# Mutations at the interface of a minibinder and a NifU family protein

The binder covered a largely helical surface of a NifU family protein from Chloroflexota, where leucine, valine and methionine side chains lay among charged residues and beside a cysteine-containing segment.

Target sequence: MDAAIDMVLDTVRTLTRDNDGVVIEPLDFEDGVLRIKYYEGENEECPECVMPPDSFREMVERMCSVQAPHVASVVLVPAR

Starting minibinder, 80 residues: EEEIEELEEEFEELVRELEEEARRRGGRAAAELLRLKPIMKLGFQVFREILMDPRFDEREKRVMYNFYRSVIRRMRRRLQ

Predicted starting complex, target first:
Amino acid sequence: MDAAIDMVLDTVRTLTRDNDGVVIEPLDFEDGVLRIKYYEGENEECPECVMPPDSFREMVERMCSVQAPHVASVVLVPAR
Amino acid sequence: EEEIEELEEEFEELVRELEEEARRRGGRAAAELLRLKPIMKLGFQVFREILMDPRFDEREKRVMYNFYRSVIRRMRRRLQ
């Protein structure tokens, strides 16, 4: 992955690491589509703080629009 | 909304706390803390853009608010 995409991934990991435990793994980037393997998280202290997958995808796409504008879309691939 | 203004104040406090702690520790610890600053700024920028976007309903905006608030508050606790 190029440096701009790595910055977005680092940002996502930083936001989720101790919050809801979401784990992401980049799969590939082809034709402007960034595919990310997604492991669902949970937050017992604040269940409403856990972002649904579609909201999470939108957040990542918007980070790309700012930091890695060559990424046209993000696809989440559920781990299971 | 008043909640958004309060969260923005908490974000600004987090940035100041990161800078102050970096100044106190120096060296490698300071570099690690200062790396978090652009990361948190990107995250907050995306949060604000989503809140201003009419395509998101109020439920989705509340989830984003709860998620980001949780991240900010946890980082502030870790700096203490």
């Amino acid at each position: 992955m190029d440096a701009a995409i790595d910055m977005v991934l680092d940002t996502v990991r930083t936001l989720t690491r101790d919050n809801d435990g979401v784990v992401i793994e980049p799969l590939d980037f082809e034709d402007g589509v960034l595919r990310i393997k997604y492991y669902e998280g949970e937050n017992e202290e604040c269940p409403e703080c856990v972002m649904p997958p579609d909201s999470f995808r939108e957040m990542v796409e918007r980070m790309c629009s700012v930091q890695a504008p060559h990424v046209a879309s993000v696809v989440l691939v559920p781990a299971r | 909304e008043e909640e958004i203004e309060e969260l923005e104040e908490e974000f600004e406090e987090l940035v100041r706390e990161l800078e102050e702690e970096a100044r106190r520790r120096g060296g490698r610890a300071a570099a690690e803390l200062l790396r978090l600053k652009p990361i948190m700024k990107l995250g907050f920028q995306v949060f604000r853009e989503i809140l201003m976007d009419p395509r998101f309903d109020e439920r989705e905006k509340r989830v984003m608010y709860n998620f980001y608030r949780s991240v900010i508050r946890r980082m502030r606790r870790r700096l203490q």

Initially, binder helix 2 lay against target Thr11, Thr14, Leu15, Arg62, Met63, Val66 and Gln67. Helix 3 also met target Leu15, and reached Asp18, Glu48, Cys49, Met51 and Ser55. All structures were computed, so every effect on binding is a prediction rather than a measurement. Each mutant was made from the running best and compared with it.

## Helix 3 and the surface around target Leu15

E49Q/R74G left computed binding about the same and was not kept. Binder position 49 grazed target Arg62 and Val66 as either glutamate or glutamine. In helix 3, Gly74 gave up the arginine's contact with target Asp18, including a hydrogen bond to its backbone, which suggested that this interaction was dispensable here.

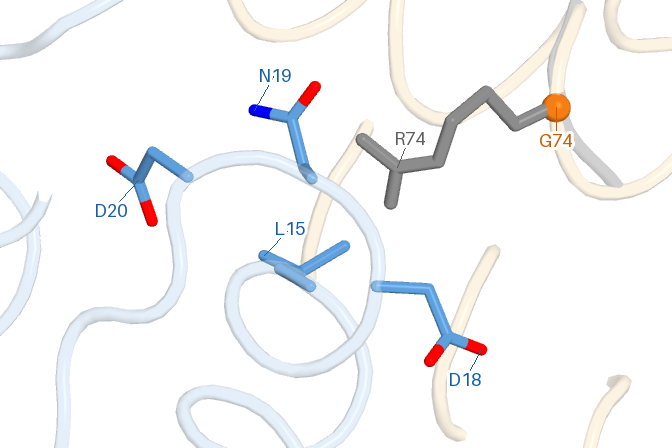
R74G near target Leu15, Asp18, Asn19 and Asp20, with the old side chain gray, the new one orange and target residues blue. Only one of the repeated predictions is pictured each time, with dashes for its possible hydrogen bonds; the text goes by what most predictions agree on, which may be fewer bonds.

Y68Q also made no appreciable difference to predicted binding. Binder Tyr68 had rested against target Leu15, whereas glutamine found no lasting partner. The ring apparently contributed little, and the starting design remained the running best.

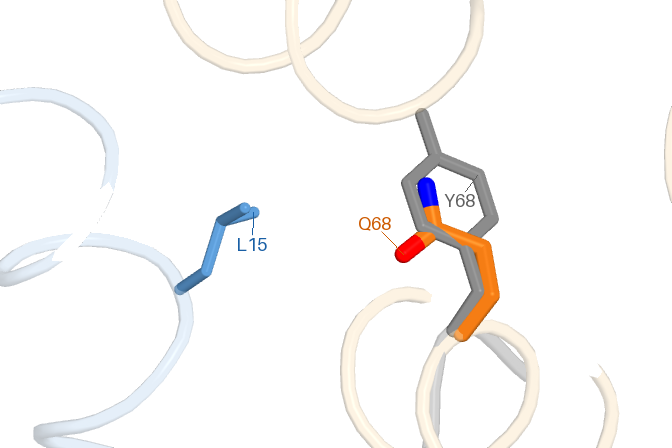
Y68Q beside target Leu15.

With N66L, the model rated binding about as likely as before. Leucine lay against target Glu48 and Cys49 just as asparagine had, so a nonpolar side chain of similar size seemed to offer no advantage on this partly charged patch. Binder Asn66 was retained.

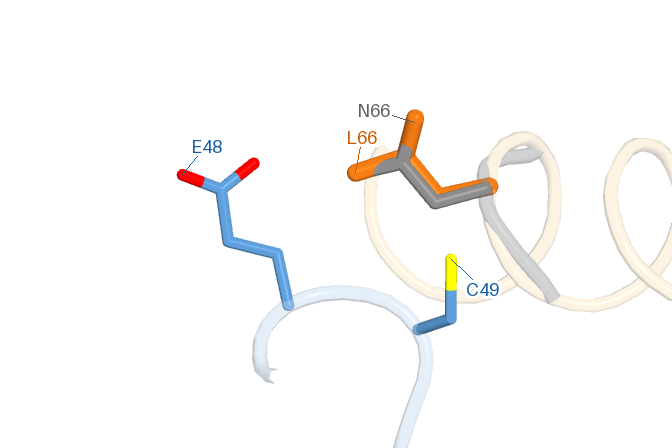
N66L with target Glu48 and Cys49.

M40F/R78E raised computed binding greatly and became the running best. In helix 2, Phe40 kept the methionine's contact with target Leu15 using a larger, more rigid side chain. In helix 3, Arg78 had paired with target Asp18 while close to the like charge of Arg17; Glu78 reversed this, bridging to Arg17 while close to Asp18. Binder Phe47 also gained contact with target Met51 and Met59, while binder Val63 and Met64 left Met51. Neither mutation could be credited separately.

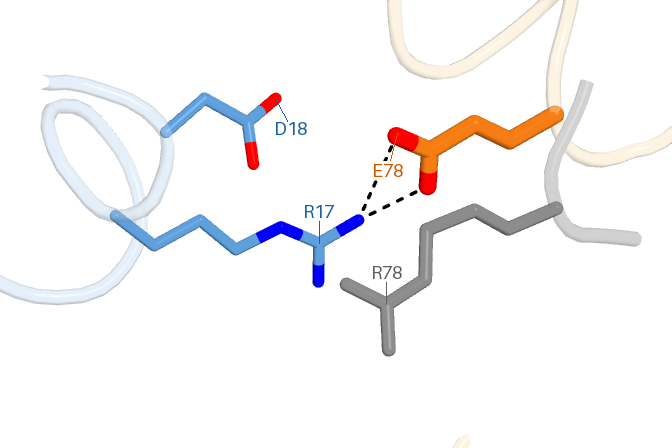
R78E with target Arg17 and Asp18.

## The edges of the interface

The R35Y mutant was predicted to bind more weakly and was discarded. Binder Arg35, in helix 2, had no consistent partner, and tyrosine added a hydrogen bond to target Asp10. However, binder Phe47 came away from target Met51 and Met59, and this loss of nonpolar contact may have outweighed a peripheral hydrogen bond.

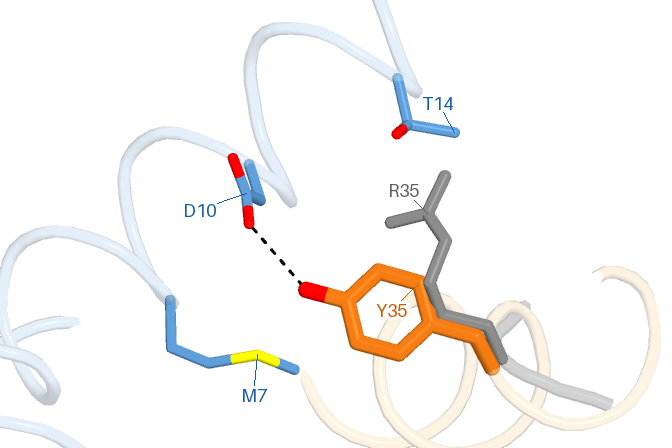
R35Y near target Met7, Asp10 and Thr14.

Computed binding went down with V63I/R69Q/M75N, and these helix 3 mutations were dropped. Ile63 preserved contact with target Pro52, and Asn75 formed a hydrogen bond to target Arg17. Target Glu48, however, lost both its salt bridge with binder Arg69 and its hydrogen bond with Ser70, and binder Phe47 again left the methionines. Either disruption could have contributed.

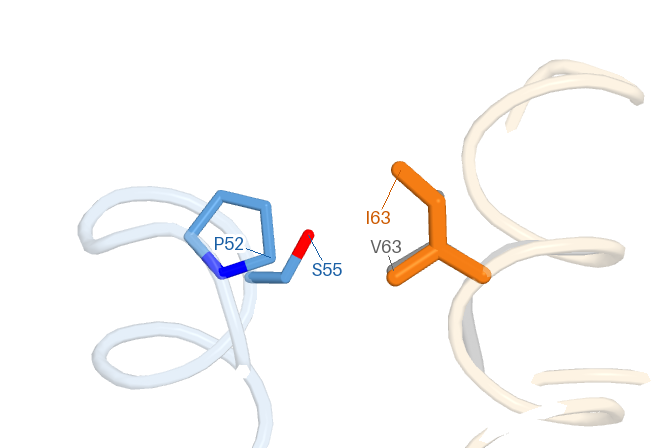
V63I beside target Pro52 and Ser55.

F56V made the design more likely to bind, by the model, and was carried forward. Binder Phe56, in the loop between helices 2 and 3, had leaned on target Glu58 and Arg62, which the smaller valine only brushed. Binder Tyr68 gained contact with target Leu15. A bulky ring may have suited this charged edge poorly, although the contacts gave no clear explanation.

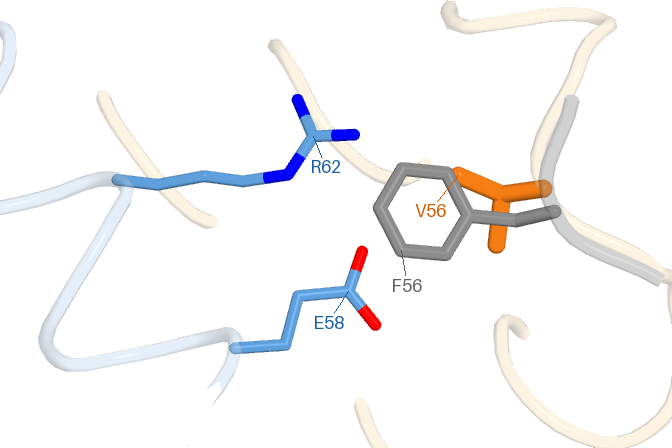
F56V with target Glu58 and Arg62.

## The target's cysteine segment and neighboring methionines

S70Y/R74K lowered computed binding and was not adopted. Binder Ser70 had hydrogen-bonded to target Glu48; tyrosine instead bonded to Glu45 and spread across Asp18, Asn43, Cys46 and Cys49. Binder Lys74 preserved the salt bridges to target Asp18 and Glu45 but not the contact with Cys46. Elsewhere, binder Phe47 lost target Met51 and binder Phe67 lost Cys49, which perhaps offset the tyrosine's broader reach.

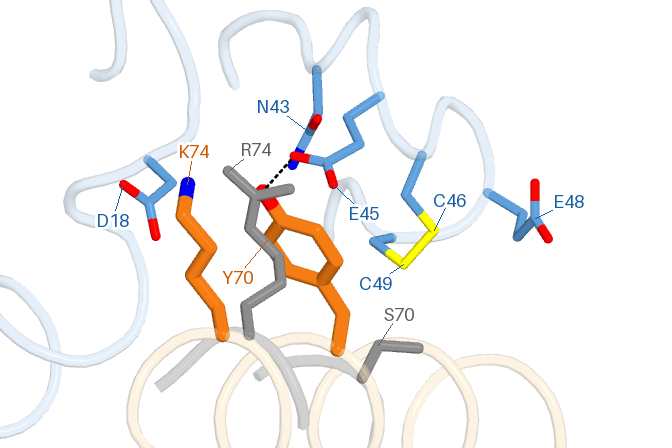
S70Y/R74K among target Asp18, Asn43, Glu45, Cys46, Glu48 and Cys49.

For M64H/S70Y, the prediction was also weaker binding, and the running best stood. Tyr70 made the same exchange of partners. Binder Met64 had touched target Ser55 and Glu58, whereas the more polar histidine met Met51 and Ser55, and binder Phe47 lost its hold on target Met51 and Met59. The shared tyrosine was a possible cause, but neither mutant isolated it.

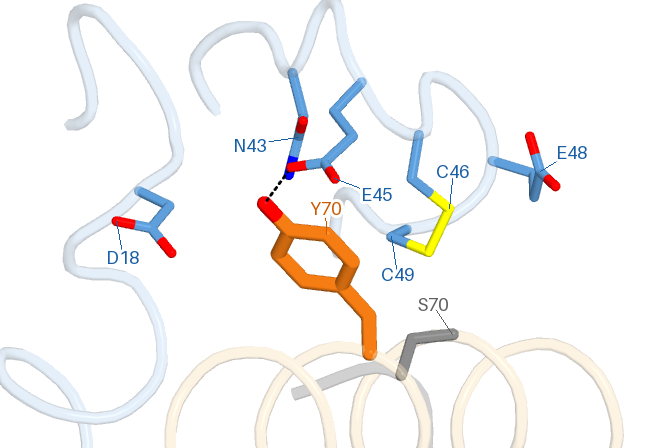
S70Y with target Asp18, Asn43, Glu45, Cys46, Glu48 and Cys49.

Computed binding fell steeply with F67W/E78Q, which was rejected. Binder Phe67 had nestled among target Leu15, Thr16, Cys49 and Met51. The larger tryptophan left Cys49, reached Met59 and hydrogen-bonded to target Asp20, while neutral Gln78 gave up the salt bridge to target Arg17. Excess bulk in the middle of the site, the lost charge pair, or both could have been responsible.

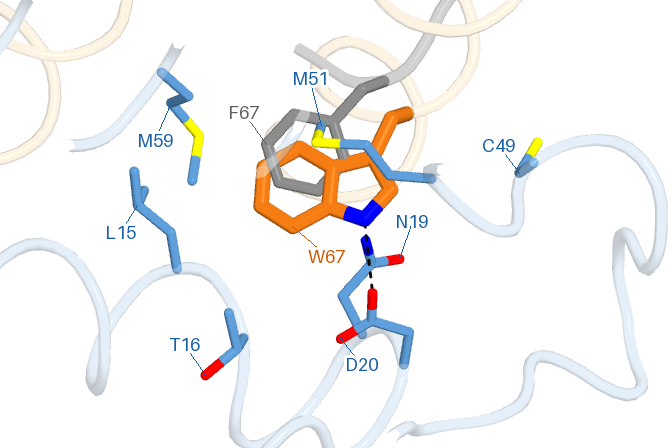
F67W among target Leu15, Thr16, Asp20, Cys49, Met51 and Met59.

L36E/F47V/E78F was far less likely to bind, by the model, and was set aside. Binder position 36 stayed in marginal contact with target Thr14. Val47 no longer reached target Met51 and Met59, whose flexible, sulfur-containing side chains generally suit aromatic rings. Phe78 lost the salt bridge to target Arg17 and found no replacement. These losses were plausible causes, but their shares were unknown.

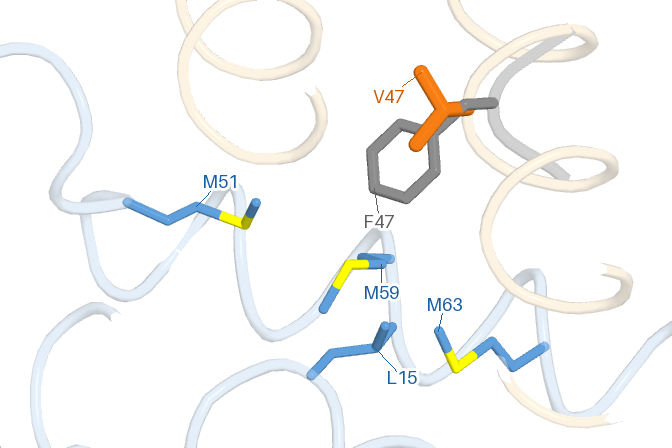
F47V near target Leu15, Met51, Met59 and Met63.

## The target's helical face

G43S/E49D/M75H was predicted to bind more tightly and became the running best. In helix 2, Gly43 had skimmed target Met63, whereas serine reached Leu15 as binder Phe40 lost that contact. Asp49 remained loosely near target Arg62, and His75 lightly touched target Thr14 and Arg17. Serine may have filled a small gap, although its effect was not isolated.

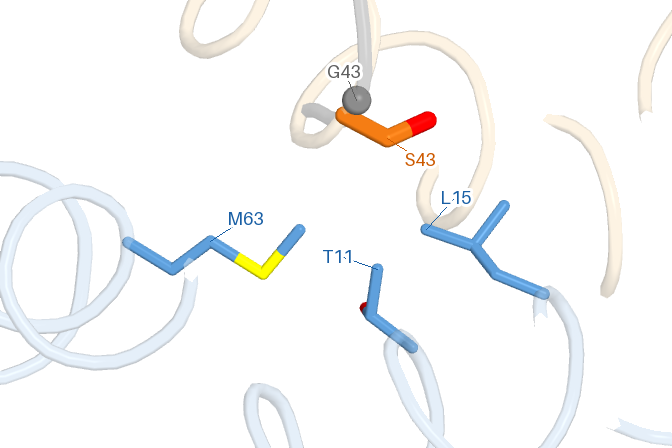
G43S with target Thr11, Leu15 and Met63.

M64H/V71A sent computed binding sharply down and was not kept. His64 left target Glu58 and contacted Met51 and Met59, both of which binder Phe47 lost. The shortened Ala71 hardly reached target Leu15, and binder Ser43 lost it too. Phe47 had disengaged in both His64 mutants, suggesting that histidine competed for the methionines while suiting them less well.

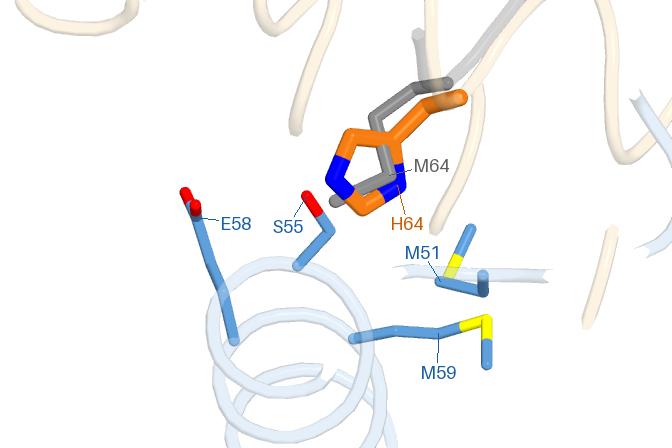
M64H among target Met51, Ser55, Glu58 and Met59.

With E1S/L42F, computed binding went up, and both mutations were carried forward. Binder position 1 had no persistent target partner in either form. In helix 2, Phe42 kept the leucine's contacts with target Thr11, Val66 and Gln67 and extended to Met7 and Met63. Fuller coverage of this largely nonpolar patch was the likelier explanation, though L42F was not tested alone.

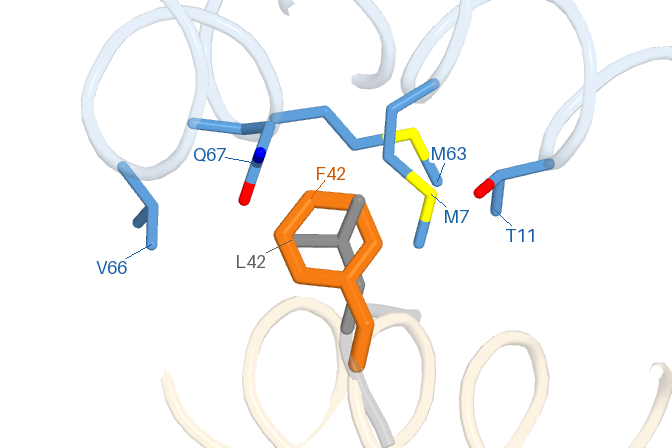
L42F with target Met7, Thr11, Met63, Val66 and Gln67.

## The flanks of helices 2 and 3

V63I/S70Y left predicted binding essentially unchanged, so the running best stayed. Ile63 remained against target Pro52, and Tyr70 again exchanged a hydrogen bond to target Glu48 for one to Glu45 while covering Asn43, Cys46 and Cys49. Tyrosine thus seemed tolerable in this setting, and the earlier declines could not simply be assigned to it.

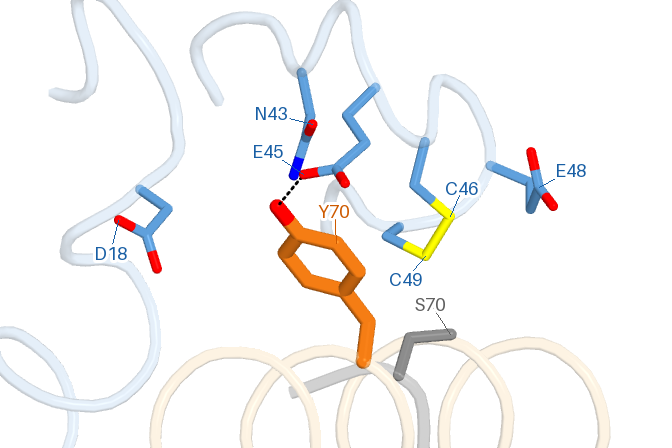
S70Y near target Asn43, Glu45, Cys46, Glu48 and Cys49.

The model predicted much weaker binding for I39A/D49K, which was discarded. Ala39 still met target Thr11 and Thr14, but with less nonpolar surface than isoleucine. Lys49 lost the aspartate's faint contact with target Arg62, and binder Phe42 came away from target Met7. Thinner packing or a positive charge in the vicinity of Arg62 might have explained the fall.

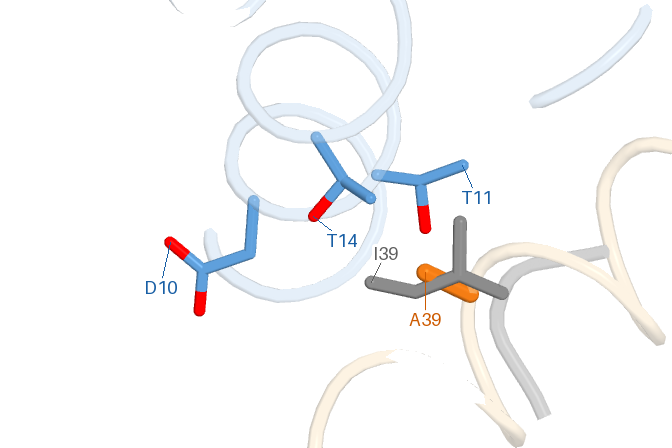
I39A beside target Asp10, Thr11 and Thr14.

V71A/R74K held computed binding roughly level and was not adopted. Ala71 again drew back from target Leu15. Lys74 kept a salt bridge to target Asp18, lost Glu45, Cys46 and Cys49, and approached the like charge of Arg17. Tolerance of alanine here pointed toward histidine, or the combination, as the source of the M64H/V71A decline.

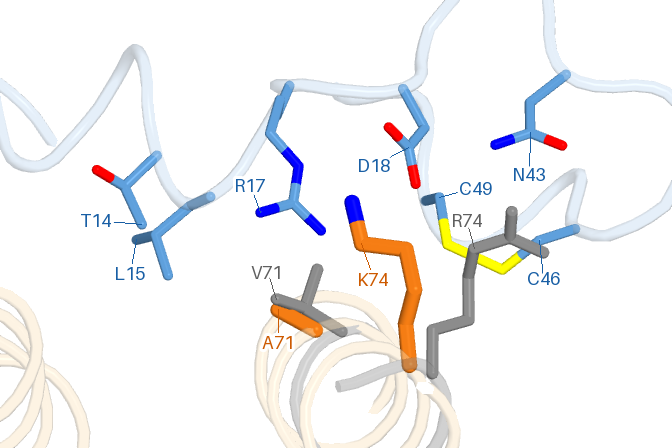
V71A/R74K with target Thr14, Leu15, Arg17, Asp18, Cys46 and Cys49.

## The interface as a whole

The best design overall carried E1S/M40F/L42F/G43S/E49D/F56V/M75H/R78E. It was predicted to bind far more tightly than the starting design, and its interface was modeled with confidence.

Final sequence: SEEIEELEEEFEELVRELEEEARRRGGRAAAELLRLKPIFKFSFQVFRDILMDPRVDEREKRVMYNFYRSVIRRHRRELQ

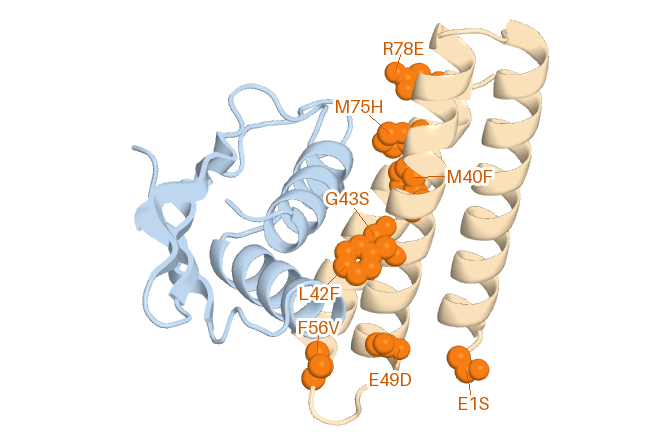
The final complex, with the target pale blue, the binder pale orange and side chains that differ from the start as orange spheres.

The predictions favored nonpolar, often aromatic, coverage of the target's helical face. Binder Ile39 lay on target Thr11 and Thr14, Phe40 on Leu15, Phe42 across Met7, Met63 and Val66, and Phe47 on Met51 and Met59. From helix 3, Met64 covered target Ser55, Glu58 and Met59, and Phe67 covered Leu15, Cys49 and Met51. Around this center, the favored design paired opposite charges: binder Glu78 with target Arg17, Arg69 with Glu48, and Asp53 with Arg62. Valine was preferred to phenylalanine at binder position 56, while positions 66, 68 and 74 tolerated change in at least some settings.

The predictions argued against tyrosine at binder position 35 and, less directly because the mutations came in groups, against shrinking 39 or 47, lysine at 49, histidine at 64, tryptophan at 67, and removing the charge at 69 or 78. Extra peripheral contacts, such as those of Tyr70, did not ensure higher computed binding, and mutants in which binder Phe47 lost both target methionines were consistently predicted to bind more weakly.